# Editing a nanobody against dTDP-4-dehydrorhamnose 3,5-epimerase

The surface that the binder covered on bacterial dTDP-4-dehydrorhamnose 3,5-epimerase comprised an acidic loop near the N terminus, a largely hydrophobic patch of β-strands, a helical segment and the C-terminal tail. The binder was a nanobody of 121 residues, numbered sequentially rather than by an antibody scheme. All structures and binding effects described here were computed, not measured.

Target sequence: MGSLISADDMPGVELIRLKSYPDSRGRFLETFRQNWFPGRPTMLQGNRSDSQANVLRGLHFHTKQSDYWYVPQGYVYVGLADLRRGSPTEGKIVGLELGKEDLGLYIPPGVAHGYYAPVAATMTYQVDFYYDNSDEFGVAWDDPELQIPWPLTGGAPILSDRDLANPRVAELDRETIPAYAELPACAF

Starting binder: EVQLVESGGGLVQAGGSLRLSCAASGRTSGINKMGWFRQAPGKERTFVARIRVSDGSTYYADSVKGRFTISRDNAKNTVYLQMNSLKPEDTAIYYCAAKVRILTGLSVGYWGQGTQVTVSS

A model of the two together, with the target as the first chain:
Amino acid sequence: MGSLISADDMPGVELIRLKSYPDSRGRFLETFRQNWFPGRPTMLQGNRSDSQANVLRGLHFHTKQSDYWYVPQGYVYVGLADLRRGSPTEGKIVGLELGKEDLGLYIPPGVAHGYYAPVAATMTYQVDFYYDNSDEFGVAWDDPELQIPWPLTGGAPILSDRDLANPRVAELDRETIPAYAELPACAF
Amino acid sequence: EVQLVESGGGLVQAGGSLRLSCAASGRTSGINKMGWFRQAPGKERTFVARIRVSDGSTYYADSVKGRFTISRDNAKNTVYLQMNSLKPEDTAIYYCAAKVRILTGLSVGYWGQGTQVTVSS
């Protein structure tokens, strides 16, 4: 198992519990505030993806871009892998569900990320760079060195051609992967 | 869930001292870090200090090293910020923060409502 290890948290990954306010019409919640993530770059672009059941997207990573994820409908299983060279949690993975509870997830550069939709789900995400194809990297979703425990519901998951062609971690150019010491420090 | 309530803010003259408190309540058994941030008028919220629950280790922003001390009451989930040699640039709303471990490698963050500190020259 690629290691939910009991040391410290994966640095720079932030999870926040969102506050919901129900009433007779439904519910209200704020899904994002910039000041929940002090010292992090301003989010510039919002995206939405709708996935049918059995879709898997990822793994992706960036050298500059951070992501903020929220699932307004359905739920997904998220897989994270810390690729950052010299990180205290280098090579470790985290798995969690988003969408069943009102949670927001912040993902820094150098952390590979993806999600599996056991049911149809909507992901919204904000990013702190406008789309830049030169900063879009991938890692194989099924890399045996990562062993992300995807809760596959039957048969092969549905992936894009790009994601099916992602390299394994061992095949990555190490110079492409950010060095942890060169990224902004995570004080909290 | 965890609730954080700050207290101890107020008006103080430059060179003076103030002690802030932050009490955690609710499901506090999983708290693994507590800390302080501050937000000056028109500025973004910035880190001040944190304390790790497991070993008591502390870490401070450069701007407050040697003047501020973070500590924790071992018997309660209460963290303190002792602020000495206060300067007008320390004027801000001070926010308590806590992290609660939910999985190996992942914690949920919580914010308090803030308490105002005003340092007059």

The binder's CDR3 lay across the target's loop and strands, while framework and CDR side chains surrounded the target's terminal Phe188. Each mutant was built on, and compared with, the best design so far, termed the parent sequence.

## Gly105→Arg/Val108→Ile

In CDR3, Gly105 formed a backbone hydrogen bond with target Met10, and Val108 rested against target Leu15, Ile16 and Arg17. Carrying both edits was predicted to make affinity fall sharply.

The binder shifted: Arg105 formed a salt bridge with target Asp9 and reached Leu4, Ile5 and Ser6, but the Met10 bond disappeared and Ile108 found no stable partner. The bulky arginine may have displaced the loop, although this mutant could not separate the two edits.

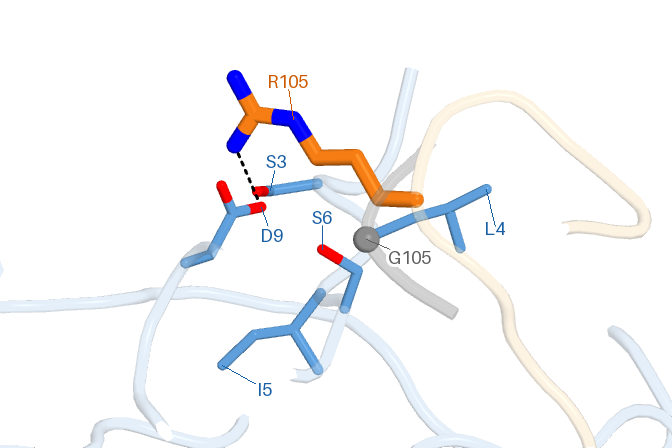
Gly105→Arg near target Leu4, Ile5, Ser6 and Asp9, with the old binder overlaid on the new pose (old side chain gray, new orange, target blue). These views use one predicted model apiece and draw its polar contacts as dashes; some don't hold up in repeat predictions, and the text doesn't count them.

## Ile102→Tyr

Ile102 of CDR3 lay against target Leu15. Following its replacement by tyrosine, predicted affinity increased relative to the parent sequence.

Tyr102 kept that contact, extended to target Leu103 and hydrogen-bonded to target Glu101. A ring with a polar tip plausibly suited a hydrophobic patch with a charged rim. The edit was carried forward.

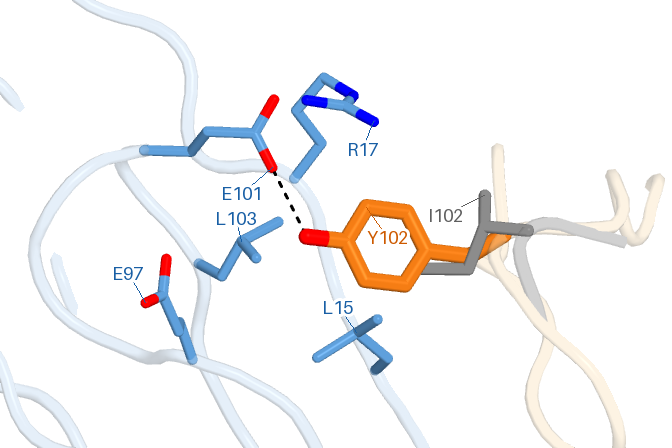
Ile102→Tyr with target Leu15, Glu101 and Leu103.

## Gly105→Asn

Gly105, the backbone partner of target Met10, was next changed alone. Asparagine at this position strongly disfavored binding in the model.

Asn105 only grazed target Ala7, and the pose shifted. The Met10 bond was lost, as were the bond from binder Leu106 to target Asp9 and the contact of Tyr102 with target Leu103. Together with the arginine mutant, this suggested that the loop needed glycine's small size or backbone flexibility.

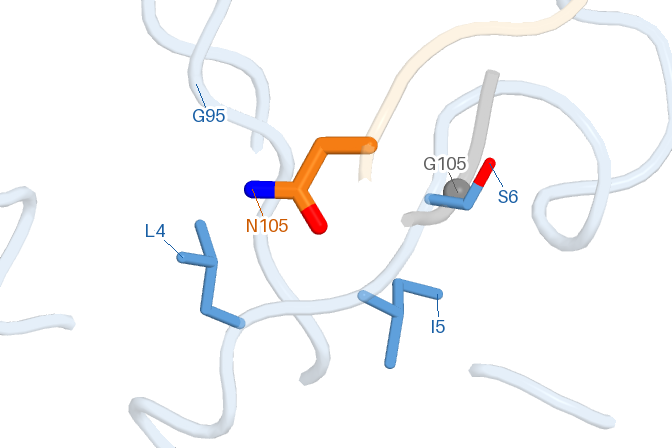
Gly105→Asn near target Leu4, Ile5, Ser6 and Gly95, with the old binder overlaid on the new pose.

## Ser107→Asp

Ser107 of CDR3 hydrogen-bonded to target Asp9 through both its side chain and its backbone. In the aspartate variant, the modelled interaction was weakened.

Asp107 still touched Asp9 but made neither bond. Exchanging a hydroxyl donor for a carboxylate also brought like charges together, which probably added to the loss.

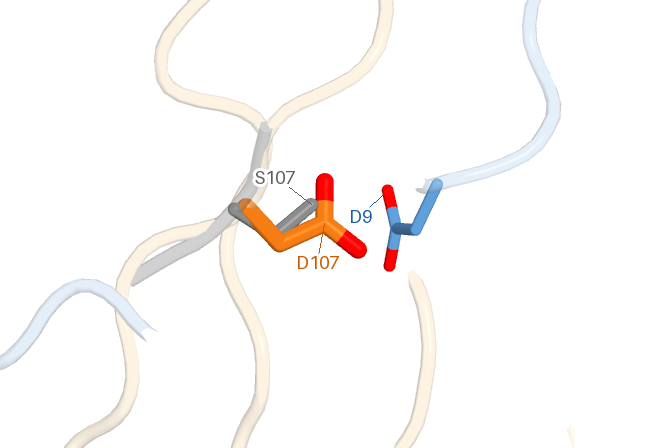
Ser107→Asp beside target Asp9.

## Ser29→Arg/Met34→Ile

In CDR1, Ser29 had no lasting contact with the target, and Met34 only brushed target Phe188. In silico, the double mutant's affinity declined steeply relative to the parent sequence.

Arg29 and Ile34 were no more engaged than their predecessors, yet the binder adopted a different pose. The contacts did not explain this, and neither edit could be singled out.

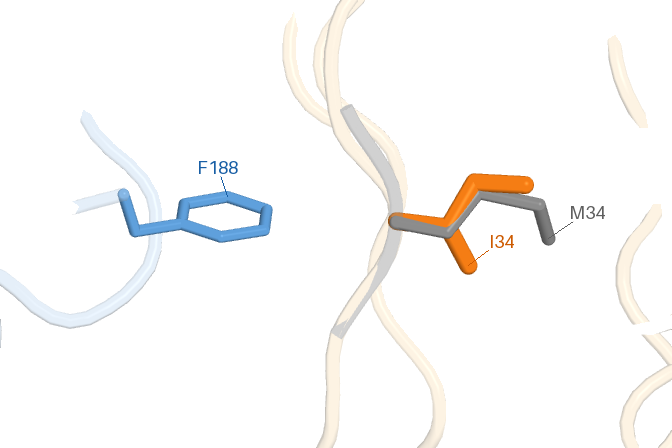
Met34→Ile near target Phe188, with the old binder overlaid on the new pose.

## Tyr59→Glu

Tyr59 of CDR2 made only glancing contact with target Ala187. With glutamate in its place, affinity was expected to rise.

Glu59 was equally peripheral, although binder Tyr102 now packed against target Glu101. No direct contact of the glutamate accounted for the gain. The edit joined Tyr102 in the parent sequence.

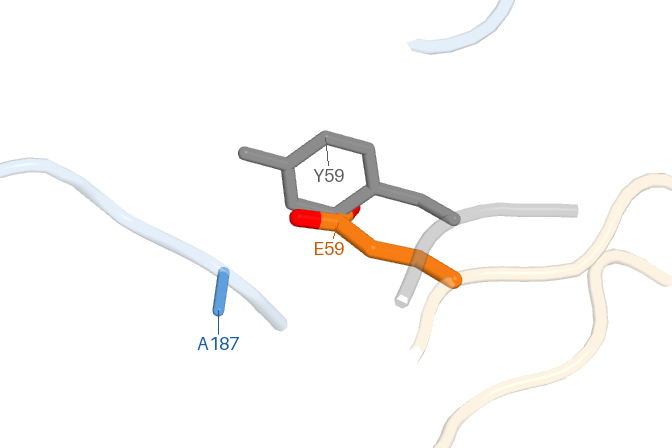
Tyr59→Glu beside target Ala187.

## Ser107→Lys

Ser107, still hydrogen-bonded to target Asp9, was changed to lysine. Computed affinity decreased greatly against the parent sequence.

The mutant could not be placed on the target with confidence, so no new contacts could be assigned. Since both an acidic and a basic replacement fared worse, serine's compact hydrogen-bonding geometry probably mattered more than complementary charge.

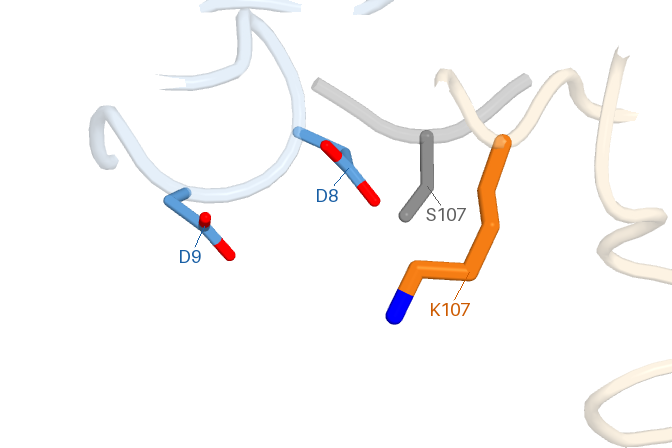
Ser107→Lys with target Asp8 and Asp9.

## Asp55→Asn

Asp55 of CDR2 made no persistent contact with the target. The edit to asparagine had a neutral influence on predicted binding.

Asn55 likewise stayed out of the interface, where removing a charge apparently mattered little. The parent sequence was retained.

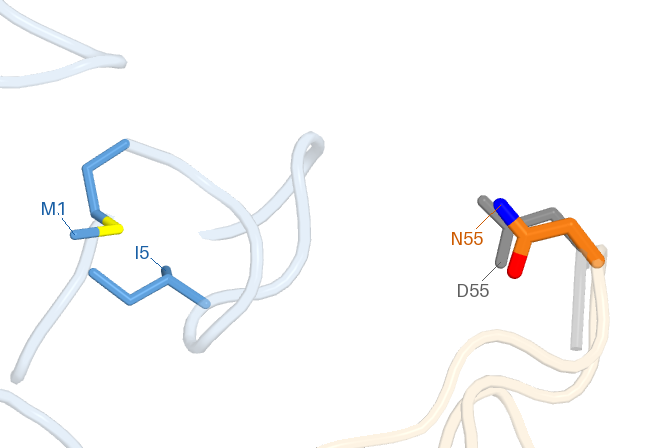
Asp55→Asn with target Met1 and Ile5.

## Gly35→Tyr

Gly35 of CDR1 lay just within reach of target Phe188. In the tyrosine variant, the computed interaction was preserved.

Tyr35 and binder Trp111 both packed against Phe188, while binder Lys33 and Arg50 lost their contacts with it. The ring seemed to have traded one set of neighbors for another, and the edit was not kept.

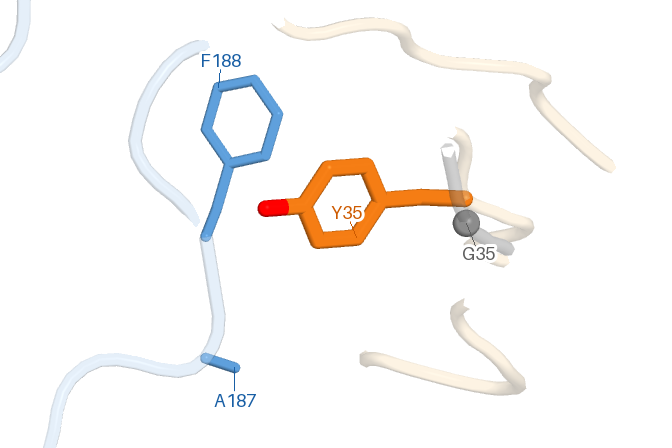
Gly35→Tyr with target Ala187 and Phe188.

## Ala97→Val

Ala97, at the base of CDR3, packed against target Phe188. In silico, the valine mutant's affinity was on par with that of the parent sequence.

Val97 made the same contact, and binder Ser107 regained its backbone bond to target Asp9. The site evidently accommodated a slightly larger aliphatic group without rewarding it, so alanine remained.

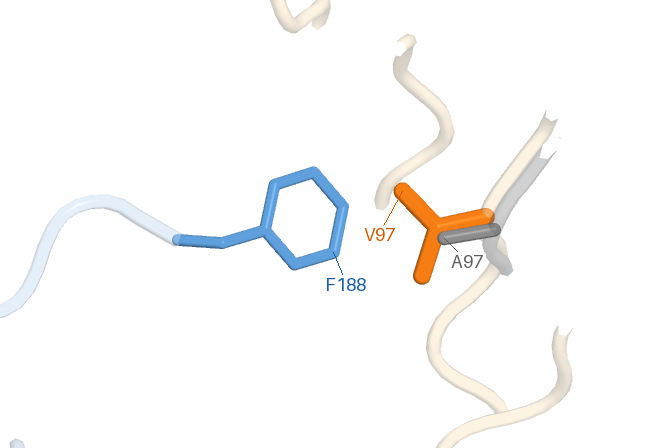
Ala97→Val against target Phe188.

## Leu106→Phe

Leu106 of CDR3 sat against target Leu15, Val94 and Leu96, with its backbone hydrogen-bonded to target Asp9. With phenylalanine there, affinity was predicted to fall markedly.

Phe106 kept these contacts and added target Leu80, and Ser107 gained a backbone bond to Asp9, but binder Gly105 lost its bond to target Met10. The rigid ring may have fitted the hydrophobic patch only by distorting the adjacent backbone, a cost that extra contact did not repay.

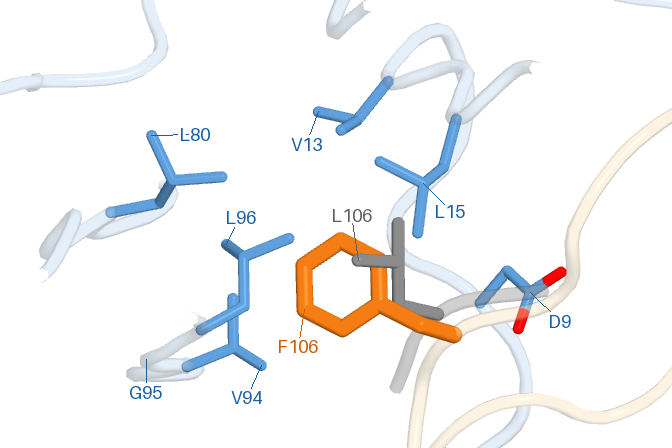
Leu106→Phe among target Asp9, Leu15, Leu80, Val94 and Leu96.

## Val108→Ile/Gly109→Ile

Val108 packed against target Leu15, Ile16 and Arg17, while its CDR3 neighbor Gly109 formed a backbone hydrogen bond with target Leu15. Following the paired edits, modelled affinity increased over the parent sequence.

Ile108 retained the valine's partners. Ile109 kept the backbone bond and added packing against target Ile16 and Phe188, and binder Lys99 hydrogen-bonded to the Phe188 backbone. Branched hydrophobic side chains favor strand conformations and could have filled space between the target's strand and tail. Neither edit was tested alone, so the credit belonged to the pair, and both were carried forward.

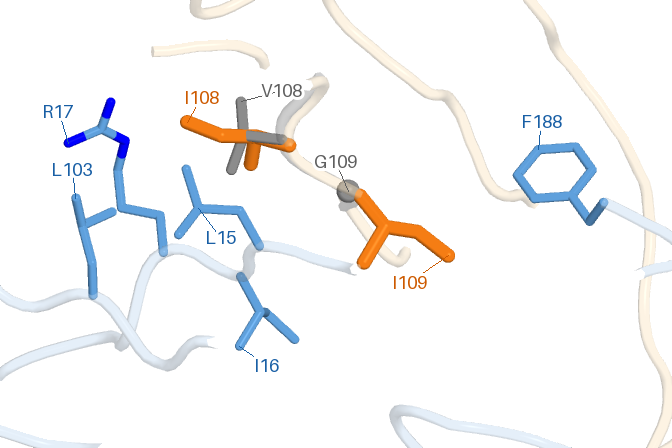
Val108→Ile/Gly109→Ile with target Leu15, Ile16, Arg17 and Phe188.

## Tyr102→Ile

Tyr102, now resting on target Leu15 and Leu103, was returned to isoleucine. This reversal disfavored predicted binding.

Ile102 reached only Leu15, and binder Leu106 lost contact with target Val13. The tyrosine's advantage thus held in a second background. Its hydrogen bond to Glu101 was absent from this parent sequence, which pointed to the ring's reach as the likelier benefit.

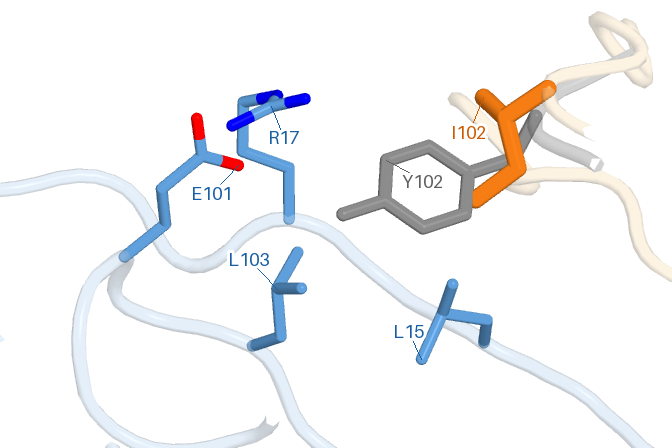
Tyr102→Ile with target Leu15, Glu101 and Leu103.

## Arg101→Pro

Arg101 of CDR3 had formed a salt bridge with target Asp9 in the starting design, but by this stage only skimmed target Ser6. In the proline variant, the modelled interaction was maintained.

Pro101 had no stable target contact, and binder Ile108 lost its contact with target Ile16. The arginine apparently contributed little in this background, but with no gain from proline it stayed.

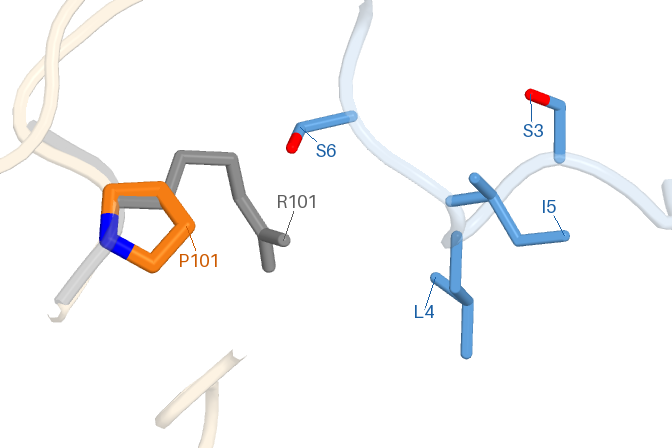
Arg101→Pro near target Leu4, Ile5 and Ser6.

## Arg50→Lys

Arg50 of CDR2 lay against target Phe188. In silico, the lysine mutant's affinity roughly matched that of the parent sequence.

Lys50 kept this packing and added a hydrogen bond to the backbone of target Ala187. Either long, basic side chain seemed adequate beside the target's C terminus, and the edit was not adopted.

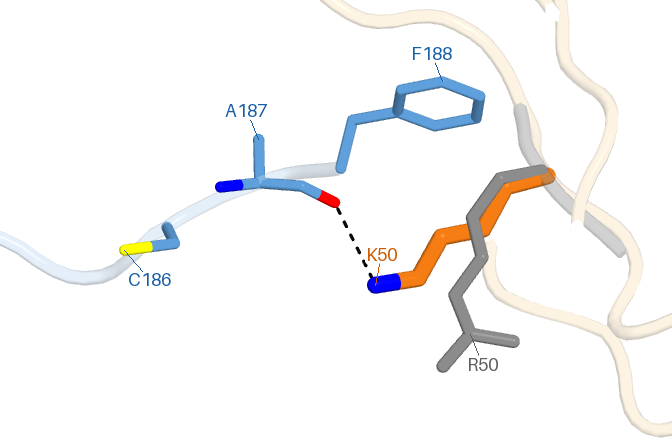
Arg50→Lys with target Ala187 and Phe188.

## Tyr110→Met

Tyr110 of CDR3 hydrogen-bonded to target Arg17. With methionine in its place, affinity was expected to hold steady.

Met110 made no lasting contact, and binder Ile108 again lost target Ile16. The bond to Arg17 was probably worth little, as is common where water competes for polar groups. The parent sequence was unchanged.

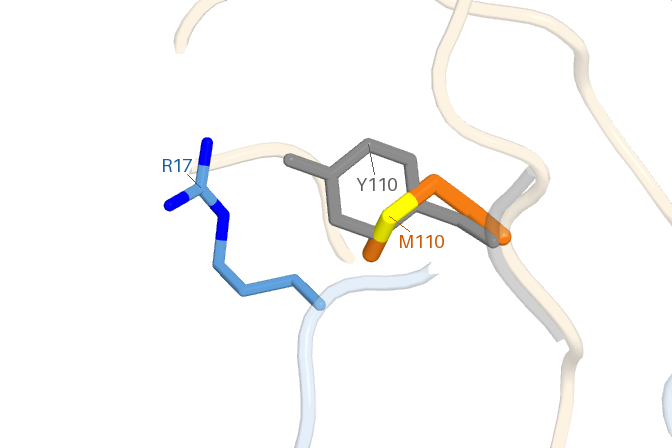
Tyr110→Met beside target Arg17.

## The resulting design and the target's preferences

The best design carried Tyr59→Glu/Ile102→Tyr/Val108→Ile/Gly109→Ile. Its interface was modelled with confidence, and its predicted binding was far better than that of the starting binder.

Final binder: EVQLVESGGGLVQAGGSLRLSCAASGRTSGINKMGWFRQAPGKERTFVARIRVSDGSTEYADSVKGRFTISRDNAKNTVYLQMNSLKPEDTAIYYCAAKVRYLTGLSIIYWGQGTQVTVSS

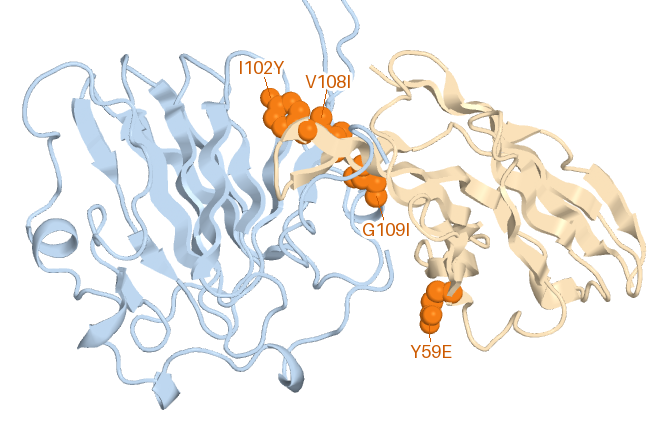
The whole final complex, with the target pale blue, the binder pale orange and the side chains that differ from the start as orange spheres.

The predictions favored an interface carried by CDR3. Along the target's acidic loop, they called for glycine at binder position 105, bonded to Met10, and a small neutral hydrogen-bond donor, serine, at 107 facing Asp9. On the target's strands, they favored leucine at 106 against Leu15, Val94 and Leu96, tyrosine at 102 spanning Leu15 and Leu103, and paired isoleucines at 108 and 109, with the backbone bond to Leu15 intact. Glutamate was preferred to tyrosine at 59 for reasons that remained unclear.

Binder Lys99 linked target Glu14 and Phe188, while framework Phe37, Arg45 and Trp111 covered the region from target Asn35 to Pro38, although none of these was varied. Single edits at binder positions 35, 50 and 97 around Phe188, and at 55, 101 and 110, made little predicted difference. The changes to avoid were a side chain at 105, a phenylalanine ring at 106, either charge at 107, a return to isoleucine at 102, and the Ser29→Arg/Met34→Ile pair. Added hydrophobic surface was favored only where the CDR3 backbone kept its hydrogen bonds to the target.